# Nanobody mutations at an interface with InvB

The target is InvB, a protein of the type III secretion apparatus, and the binder is a 121-residue nanobody. The structures and binding changes described here are computational predictions, not observations.

Target sequence: MHYNIAERLRKTLSNMGYPVESSQFDAHSTIEISFTNIPSLYFSVIDDRLWLWSALDWMDSSTFTSWGAELWEELQAALCWVVTGQPVLGQGSEGYELKALVDDHCFDEESRLEELLEGFYVLCVRLSDRFSQSR

Starting nanobody: QVQLVESGGGLVQAGGSLRLSCAASGFTSGFNFMHWYRQAPGKEREWVAAIFSSGSLPHYADSVKGRFTISRDNAKNTVYLQMNSLKPEDTAVYYCNVRDFYINEPGEDYWGQGTQVTVSS

This is the structural model for those sequences.
């Protein structure tokens, strides 16, 4: 059990140049990392564990009919600092979500959070590029 | 204010090489994602490559993997795309993009004006 996972995340983001006050993020809240033209990434603390996730609002069931094998291939890519080594694509109450349980050792060095964010970000960009363009 | 200036496009025969440059200035943070995108006439814009500003490993679309190399010169704030073994299907306007992100605020997205790459058979 890791005390203050929210504090560890805030400190690491601050060292990367993105200060986050404790009033903006604690053990019961969510940080949004907002971009244009791709879905936001989120860090959430759930049951004292840190999750990195994205709501893929462009995705629906027809995505699997049209692109199931290709989508599966993209999801096989390894991600650093994720407990299972890969993200999970699932259907939540508000739609499809790409999510990853963050390994506690991610915060042992600043470069590890950067590696995690980079890998997750690029996967989101690739999924959007390959599978959302038919609109 | 972020400004992006692409250069290095042109006409080249299939199998040839070109090196694109994107000079960037005006960044307000030390962290961003720099990309190359391309758009052929009548097609949707396509992501080509990305590199994180901290010098992380580069990433590529499957269609260019093994032929294109993205790199960054931090001293010059310049990102490069070395394009080798060019094919006619690589013909497009190539755009440099910087995607800044913000915590709990809307992110920002910057584009250059593009540089034309034409690959003749």
């Amino acid at each position: 059990m890791h005390y203050n996972i929210a504090e560890r995340l805030r400190k690491t983001l601050s060292n990367m140049g993105y200060p986050v006050e404790s009033s903006q993020f604690d053990a019961h809240s969510t940080i949004e990392i907002s971009f244009t033209n791709i879905p936001s990434l989120y860090f959430s603390v759930i049951d004292d564990r840190l999750w990195l996730w994205s709501a893929l609002d462009w995705m629906d069931s027809s995505t699997f009919t049209s692109w199931g094998a290709e989508l599966w291939e993209e999801l096989q890519a390894a991600l650093c600092w994720v407990v299972t080594g890969q993200p999970v694509l699932g259907q939540g109450s508000e739609g499809y979500e790409l999510k990853a349980l963050v390994d506690d050792h991610c915060f042992d060095e600043e470069s590890r959070l950067e590696e995690l964010l980079e890998g997750f970000y690029v996967l989101c960009v690739r999924l959007s590029d390959r599978f959302s363009q038919s609109r | 204010q972020v400004q992006l200036v692409e250069s290095g496009g042109g006409l080249v025969q299939a199998g040839g090489s070109l090196r694109l440059s994107c000079a960037a200035s005006g960044f307000t943070s030390g962290f961003n994602f720099m990309h190359w995108y391309r758009q052929a006439p009548g097609k949707e814009r396509e992501w080509v490559a990305a590199i994180f500003s901290s010098g992380s490993l580069p990433h590529y679309a499957d269609s260019v993997k093994g032929r294109f190399t993205i790199s960054r010169d931090n001293a010059k704030n310049t990102v490069y795309l070395q394009m080798n073994s060019l094919k006619p299907e690589d013909t497009a306007v190539y755009y440099c993009n910087v995607r800044d992100f913000y915590i709990n605020e809307p992110g920002e997205d910057y584009w250059g004006q593009g540089t034309q790459v034409t690959v003749s058979s």

Numbering is sequential along each chain, not by an antibody scheme. In the starting design, CDR3 runs along a target strand and loop, pairing backbones with target Glu32 and Ser34, while its Phe101 and Ile103 cover a hydrophobic patch around target Tyr18. CDR1 reaches both this patch and a helix bearing target Glu118 and Tyr121. CDR2 and framework Trp47 also lie against that helix.

Each design is built on and compared with the template, the best design so far. All mutations are in the nanobody.

## CDR3 along the strand and loop

The first design, Gly107→Ser, adds a side chain where the backbone hydrogen-bonds to target Ser34. It is expected to hurt binding. No reliable pose emerges, leaving no contacts to explain why.

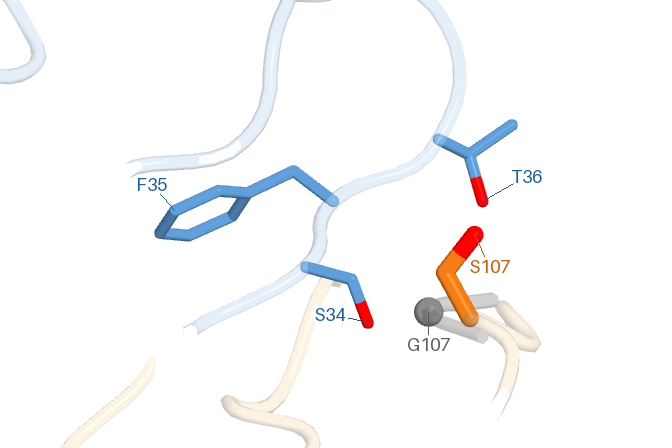
Gly107→Ser beside target Ser34, Phe35 and Thr36, with the old side chain gray, the new one orange and target residues blue. Here and below, any dashes link polar atoms that lie close in one sampled model; the text counts only contacts that most of the models share.

Arg99→Ile replaces a residue that lies against target Phe35 and hydrogen-bonds to target Tyr121. The mutation is predicted to be neutral and is not kept. Isoleucine touches target Phe35 and Asn37, but hydrogen bonds from positions 99, 107 and 109 disappear. Nonpolar contact may roughly offset their loss.

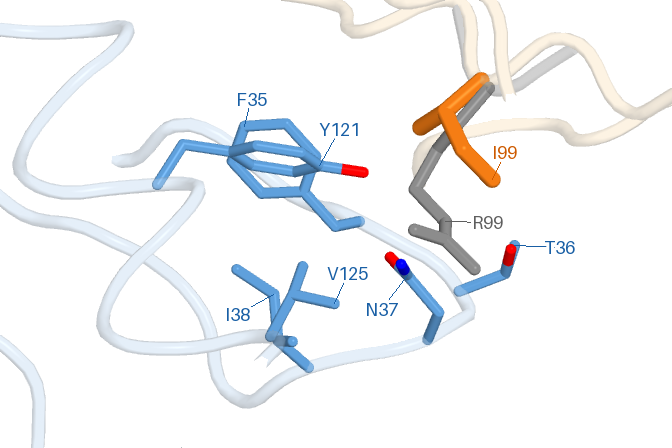
Arg99→Ile near target Phe35, Asn37 and Tyr121.

In Ser56→Thr/Asp109→Ser, the CDR2 serine grazes target Glu118, while the CDR3 aspartate rests on target Thr36 and hydrogen-bonds to target Asn37. Predicted binding is unchanged, and so is the template. Thr56 makes no lasting contact and Ser109 keeps only target Thr36, suggesting that the bond to Asn37 is dispensable here.

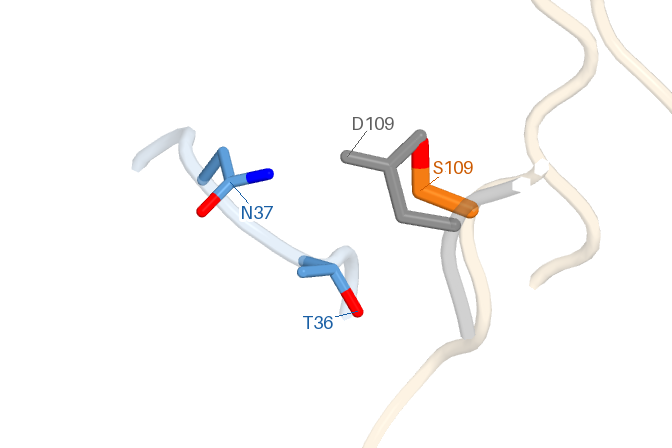
Asp109→Ser next to target Thr36 and Asn37.

Ser56→Asp/Phe101→Glu/Gly107→Arg puts charges at the serine near target Glu118, the phenylalanine on target Tyr18, Ile33 and Phe35, and the glycine paired with target Ser34. By the model, this design is less likely to bind. Its placement is uncertain. A carboxylate in the hydrophobic patch is a plausible cost, although any of the three could contribute.

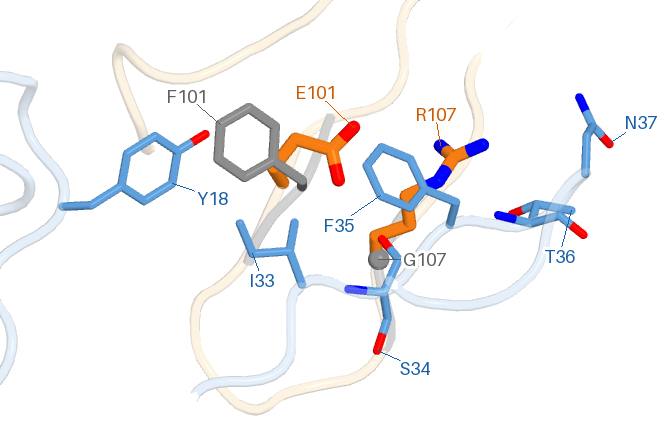
Phe101→Glu/Gly107→Arg with target Tyr18, Ile33, Ser34 and Phe35.

Arg99→Met returns to the arginine between target Phe35 and Tyr121. It is predicted to be beneficial and becomes the template. Methionine contacts target Phe35 and Thr36, and several hydrogen bonds lapse, much as with isoleucine. Its flexible, unbranched chain may fit the loop better, though the contacts do not settle this.

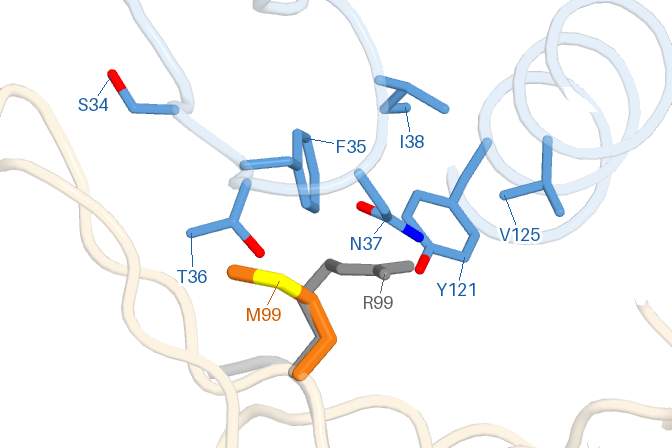
Arg99→Met among target Phe35, Thr36 and Tyr121.

## CDR1 and CDR2 at the helix

Phe33→Ile/Met99→Phe/Gly107→Gln alters the CDR1 ring on target Glu118 and Tyr121, the methionine on target Phe35 and Thr36, and a glycine now only brushing the target loop. The design is expected to hurt binding severely. The model cannot place it with confidence; crowding by the larger residues at 99 and 107 is one possibility.

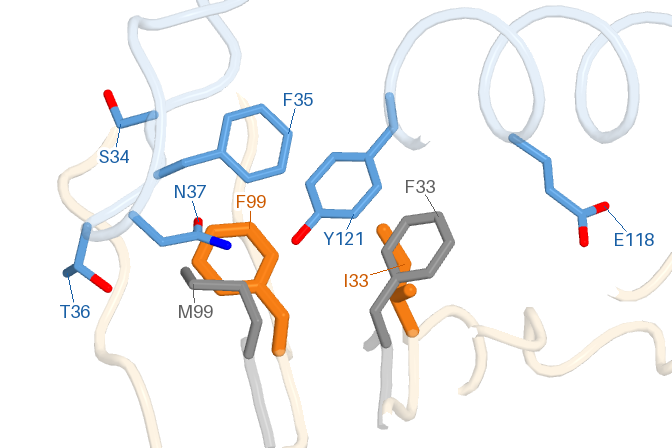
Phe33→Ile/Met99→Phe near target Phe35, Thr36, Glu118 and Tyr121.

The next design is Phe33→Tyr/Phe52→Ser/Leu57→Val. All three original residues meet target Glu118, Leu57 only lightly; Phe33 also touches target Tyr121, and Phe52 target Glu114. The combination is predicted to be deleterious. Without a dependable pose, the cause cannot be traced to one mutation.

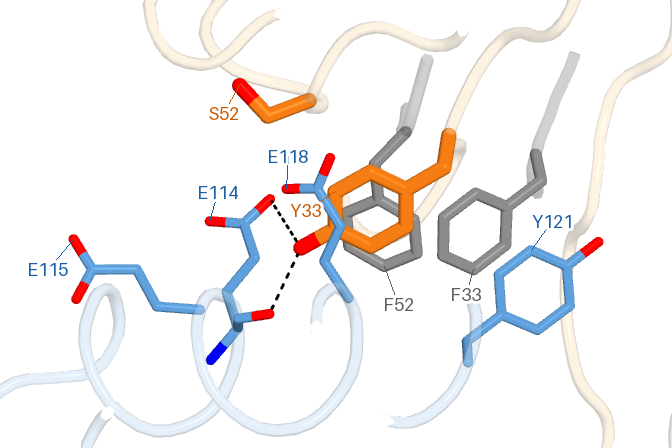
Phe33→Tyr/Phe52→Ser facing target Glu114, Glu118 and Tyr121.

Phe33→Lys/Ile103→Phe changes the same CDR1 ring and the CDR3 isoleucine lying on target Tyr18, Val20, Ile31 and Ile33. The model finds binding far less likely and gives no trustworthy pose. Lysine may be partly buried against the helix, or phenylalanine too bulky for the patch.

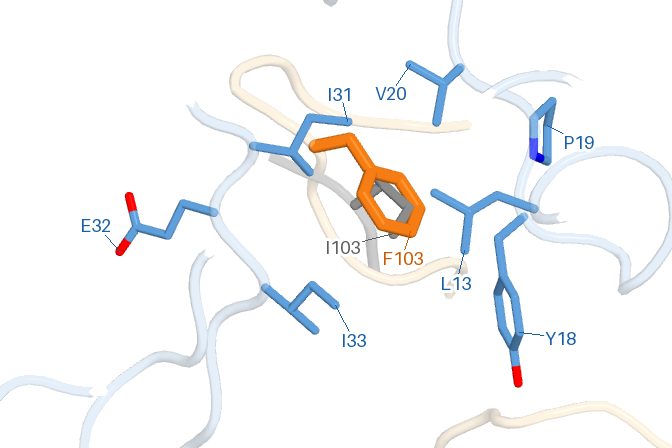
Ile103→Phe near target Tyr18, Val20, Ile31 and Ile33.

Within CDR2, Ser54→His/His59→Thr replaces a serine hydrogen-bonded to target Glu118 and a histidine against target Glu118 and Val122. Little change in binding is predicted, so neither is retained. His54 skims the helix and Thr59 keeps target Val122. Binder Trp47 loses contacts while Phe31 and Phe33 gain some, which may balance out.

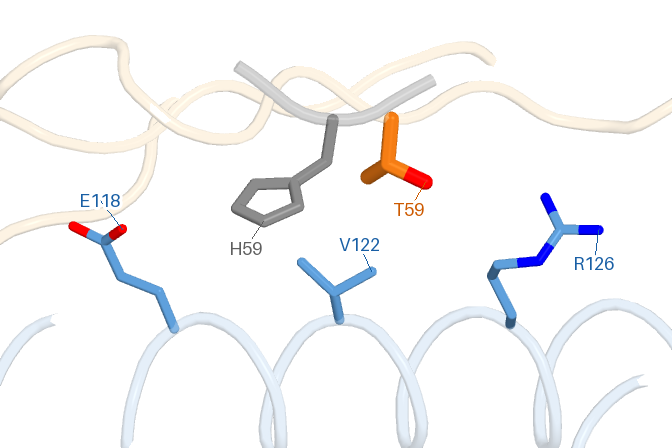
His59→Thr beside target Glu118, Val122 and Arg126.

## CDR3 around target Thr36

Glu108→Tyr swaps a residue that scarcely reaches target Thr36. It is predicted to be neutral and is set aside. Tyrosine is just as peripheral, so its ring probably finds little surface to cover.

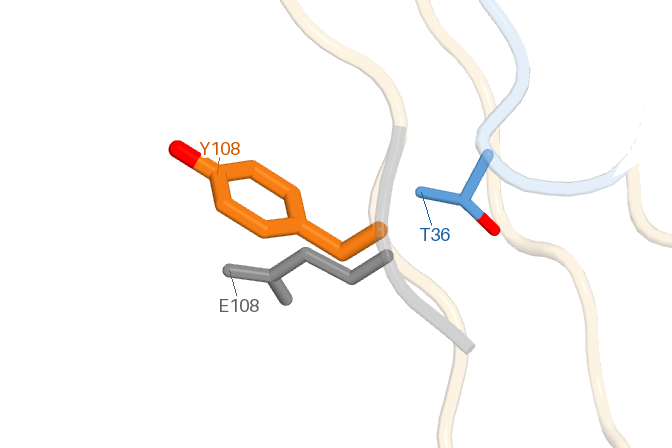
Glu108→Tyr near target Thr36.

Met99→Asp/Ile103→Val/Gly107→Pro combines mutations of the methionine on target Phe35 and Thr36, the isoleucine in the hydrophobic patch, and the glycine skirting target Ser34 and Thr36. This design is expected to help binding, and all three are carried forward.

Asp99 hydrogen-bonds to the backbone of target Thr36 and Asn37 and to the side chains of target Thr36 and Tyr121. Pro107 lies along target Ser34, Phe35 and Thr36, while Val103 keeps target Tyr18 and Ile33. A short carboxylate can accept bonds from the loop's amides and proline may stiffen CDR3, but their shares cannot be separated.

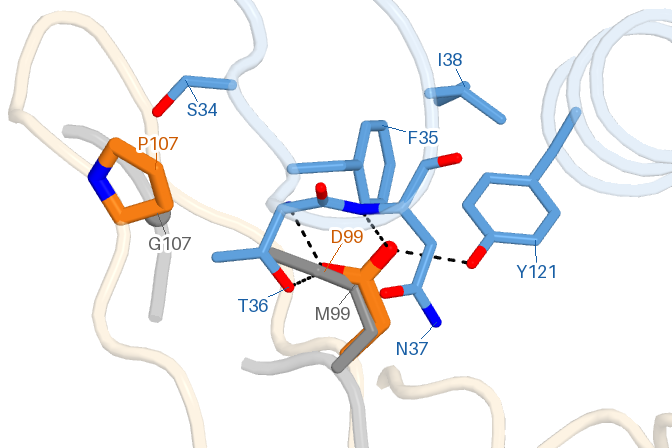
Met99→Asp/Gly107→Pro with target Ser34, Phe35, Thr36, Asn37 and Tyr121.

## Target Glu118 and the hydrophobic patch

Phe52→Thr removes the CDR2 ring resting on target Glu114 and Glu118. By the model, the design is more likely to bind, and it becomes the template. Thr52 touches only target Glu118, which gains a hydrogen bond from the backbone of binder Ser53 and contact with binder Phe31. Although other hydrogen bonds are lost, the smaller residue may let both loops settle around the glutamate.

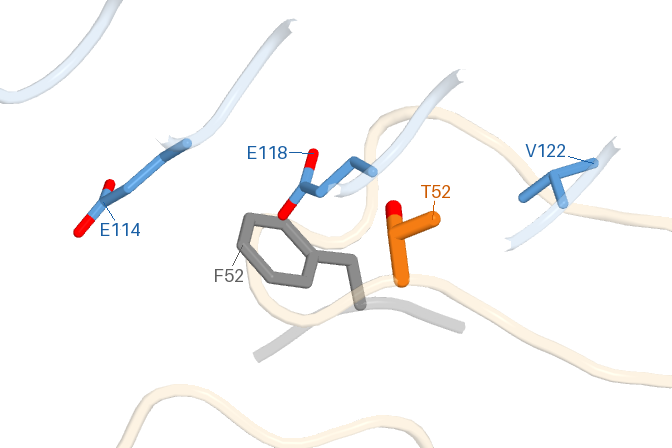
Phe52→Thr facing target Glu114, Glu118 and Val122.

In Phe31→Val/Asp100→Pro/Pro107→Ile, the CDR1 phenylalanine spans target Met16, Glu114, Leu117 and Glu118. Asp100 sits at the fringe of target Ser34 and Phe35, and Pro107 lies along that loop. The set is predicted to be strongly deleterious. Val31 reaches only target Tyr18, whereas positions 100 and 107 keep their partners. Lost packing on the helix is a likely cause, though moving the proline could also strain CDR3.

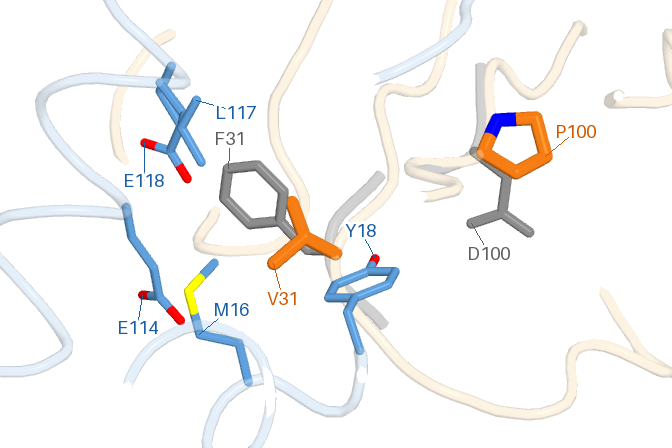
Phe31→Val/Asp100→Pro with target Met16, Tyr18, Glu114, Leu117 and Glu118.

Phe33→Pro/Phe101→Met replaces two rings, the first on target Phe35, Glu118 and Tyr121, the second on target Leu13, Tyr18, Ile33, Phe35 and Leu117. The pair is expected to help binding and enters the template. Pro33 gives up target Glu118 and Met101 target Leu13, but binder Phe31 now reaches target Phe35 and forms a backbone hydrogen bond to target Tyr18. Slimmer nonpolar residues may give Phe31 room to seat itself.

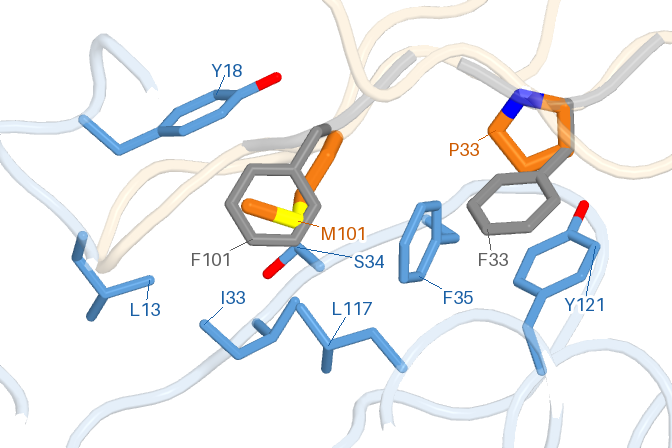
Phe33→Pro/Phe101→Met near target Tyr18, Ile33, Phe35, Leu117 and Tyr121.

## Polar contacts with the loop and helix

Asp109→Asn removes the charge from a residue now hydrogen-bonded to target Thr36. The predicted effect is neutral, and the aspartate stays. Asparagine retains the contact without the bond, again suggesting that hydrogen bonding here matters little.

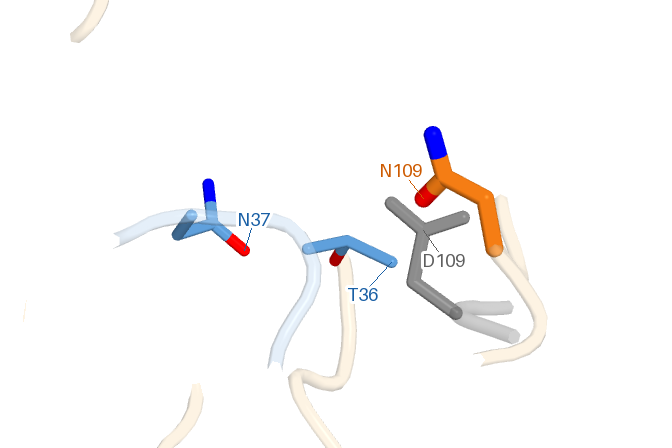
Asp109→Asn beside target Thr36 and Asn37.

His35→Phe/Thr52→Pro exchanges a CDR1 histidine, which touches target Asn37 and hydrogen-bonds to target Tyr121, and the threonine on target Glu118. The model makes this design much less likely to bind. The new ring contacts both of the histidine's partners but cannot form its hydrogen bond, and Pro52 adds target Val122. Binder Phe31, Pro33 and Leu57 each lose contact, so an unpaired tyrosine hydroxyl or a distorted CDR2 may unsettle the interface.

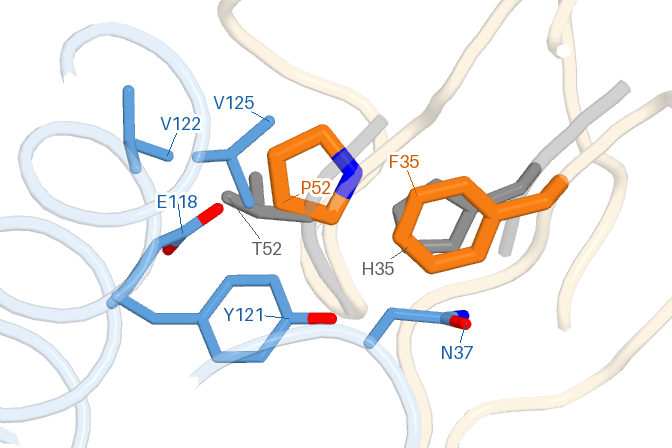
His35→Phe/Thr52→Pro near target Asn37, Glu118, Tyr121 and Val122.

Ser54→Asp/Pro107→Ala alters a serine bonded to target Glu118 through both backbone and side chain, together with the proline along the target loop. It is expected to hurt binding. Asp54 has no stable contact, and Ala107 no longer reaches target Thr36. Repulsion from the glutamate and a looser CDR3 could each contribute.

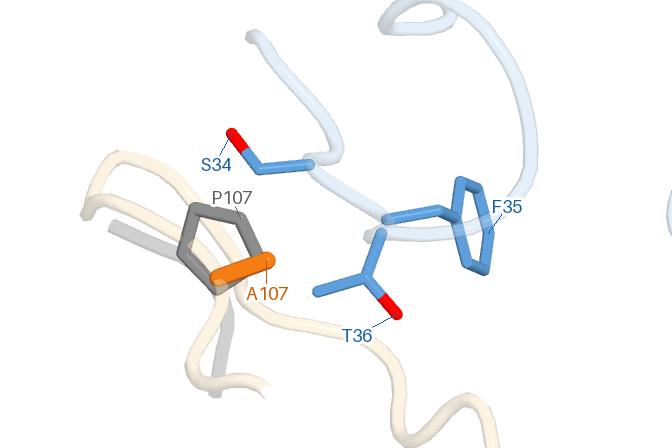
Pro107→Ala beside target Ser34, Phe35 and Thr36.

## The whole interface

The best design carries Phe33→Pro/Phe52→Thr/Arg99→Asp/Phe101→Met/Ile103→Val/Gly107→Pro. It is predicted to bind far better than the starting nanobody, with a confidently modelled interface.

Final nanobody: QVQLVESGGGLVQAGGSLRLSCAASGFTSGFNPMHWYRQAPGKEREWVAAITSSGSLPHYADSVKGRFTISRDNAKNTVYLQMNSLKPEDTAVYYCNVDDMYVNEPPEDYWGQGTQVTVSS

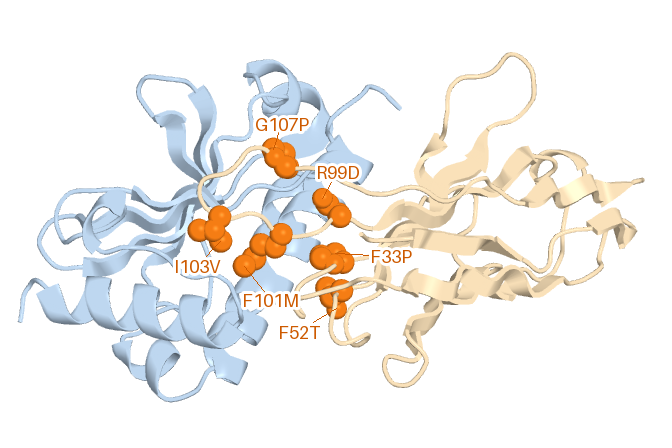
The final complex, with InvB pale blue, the nanobody pale orange and side chains that differ from the start as orange spheres.

The predictions favor nonpolar cover for target Tyr18, Ile33, Phe35 and Leu117, with a large ring at binder position 31 and slimmer residues in Pro33, Met101 and Val103. Along the target strand and loop, they favor backbone pairing through binder residues 102 and 104, a short hydrogen-bond acceptor at 99 and proline at 107. On the helix, they favor binder His35 bonded to target Tyr121, and small hydroxyl-bearing residues at binder 52 and 54 around target Glu118. Binder positions 108 and 109 tolerate the changes tried.

Serine at binder 107 is disfavored on its own. The other cautions come from combined mutations and are less certain: avoid charge at 33 or 101, acids at 54 or 56 near target Glu118, bulky rings at 99 or 103, proline at 52 or 100, and loss of the ring at 31 or the hydrogen bond at 35.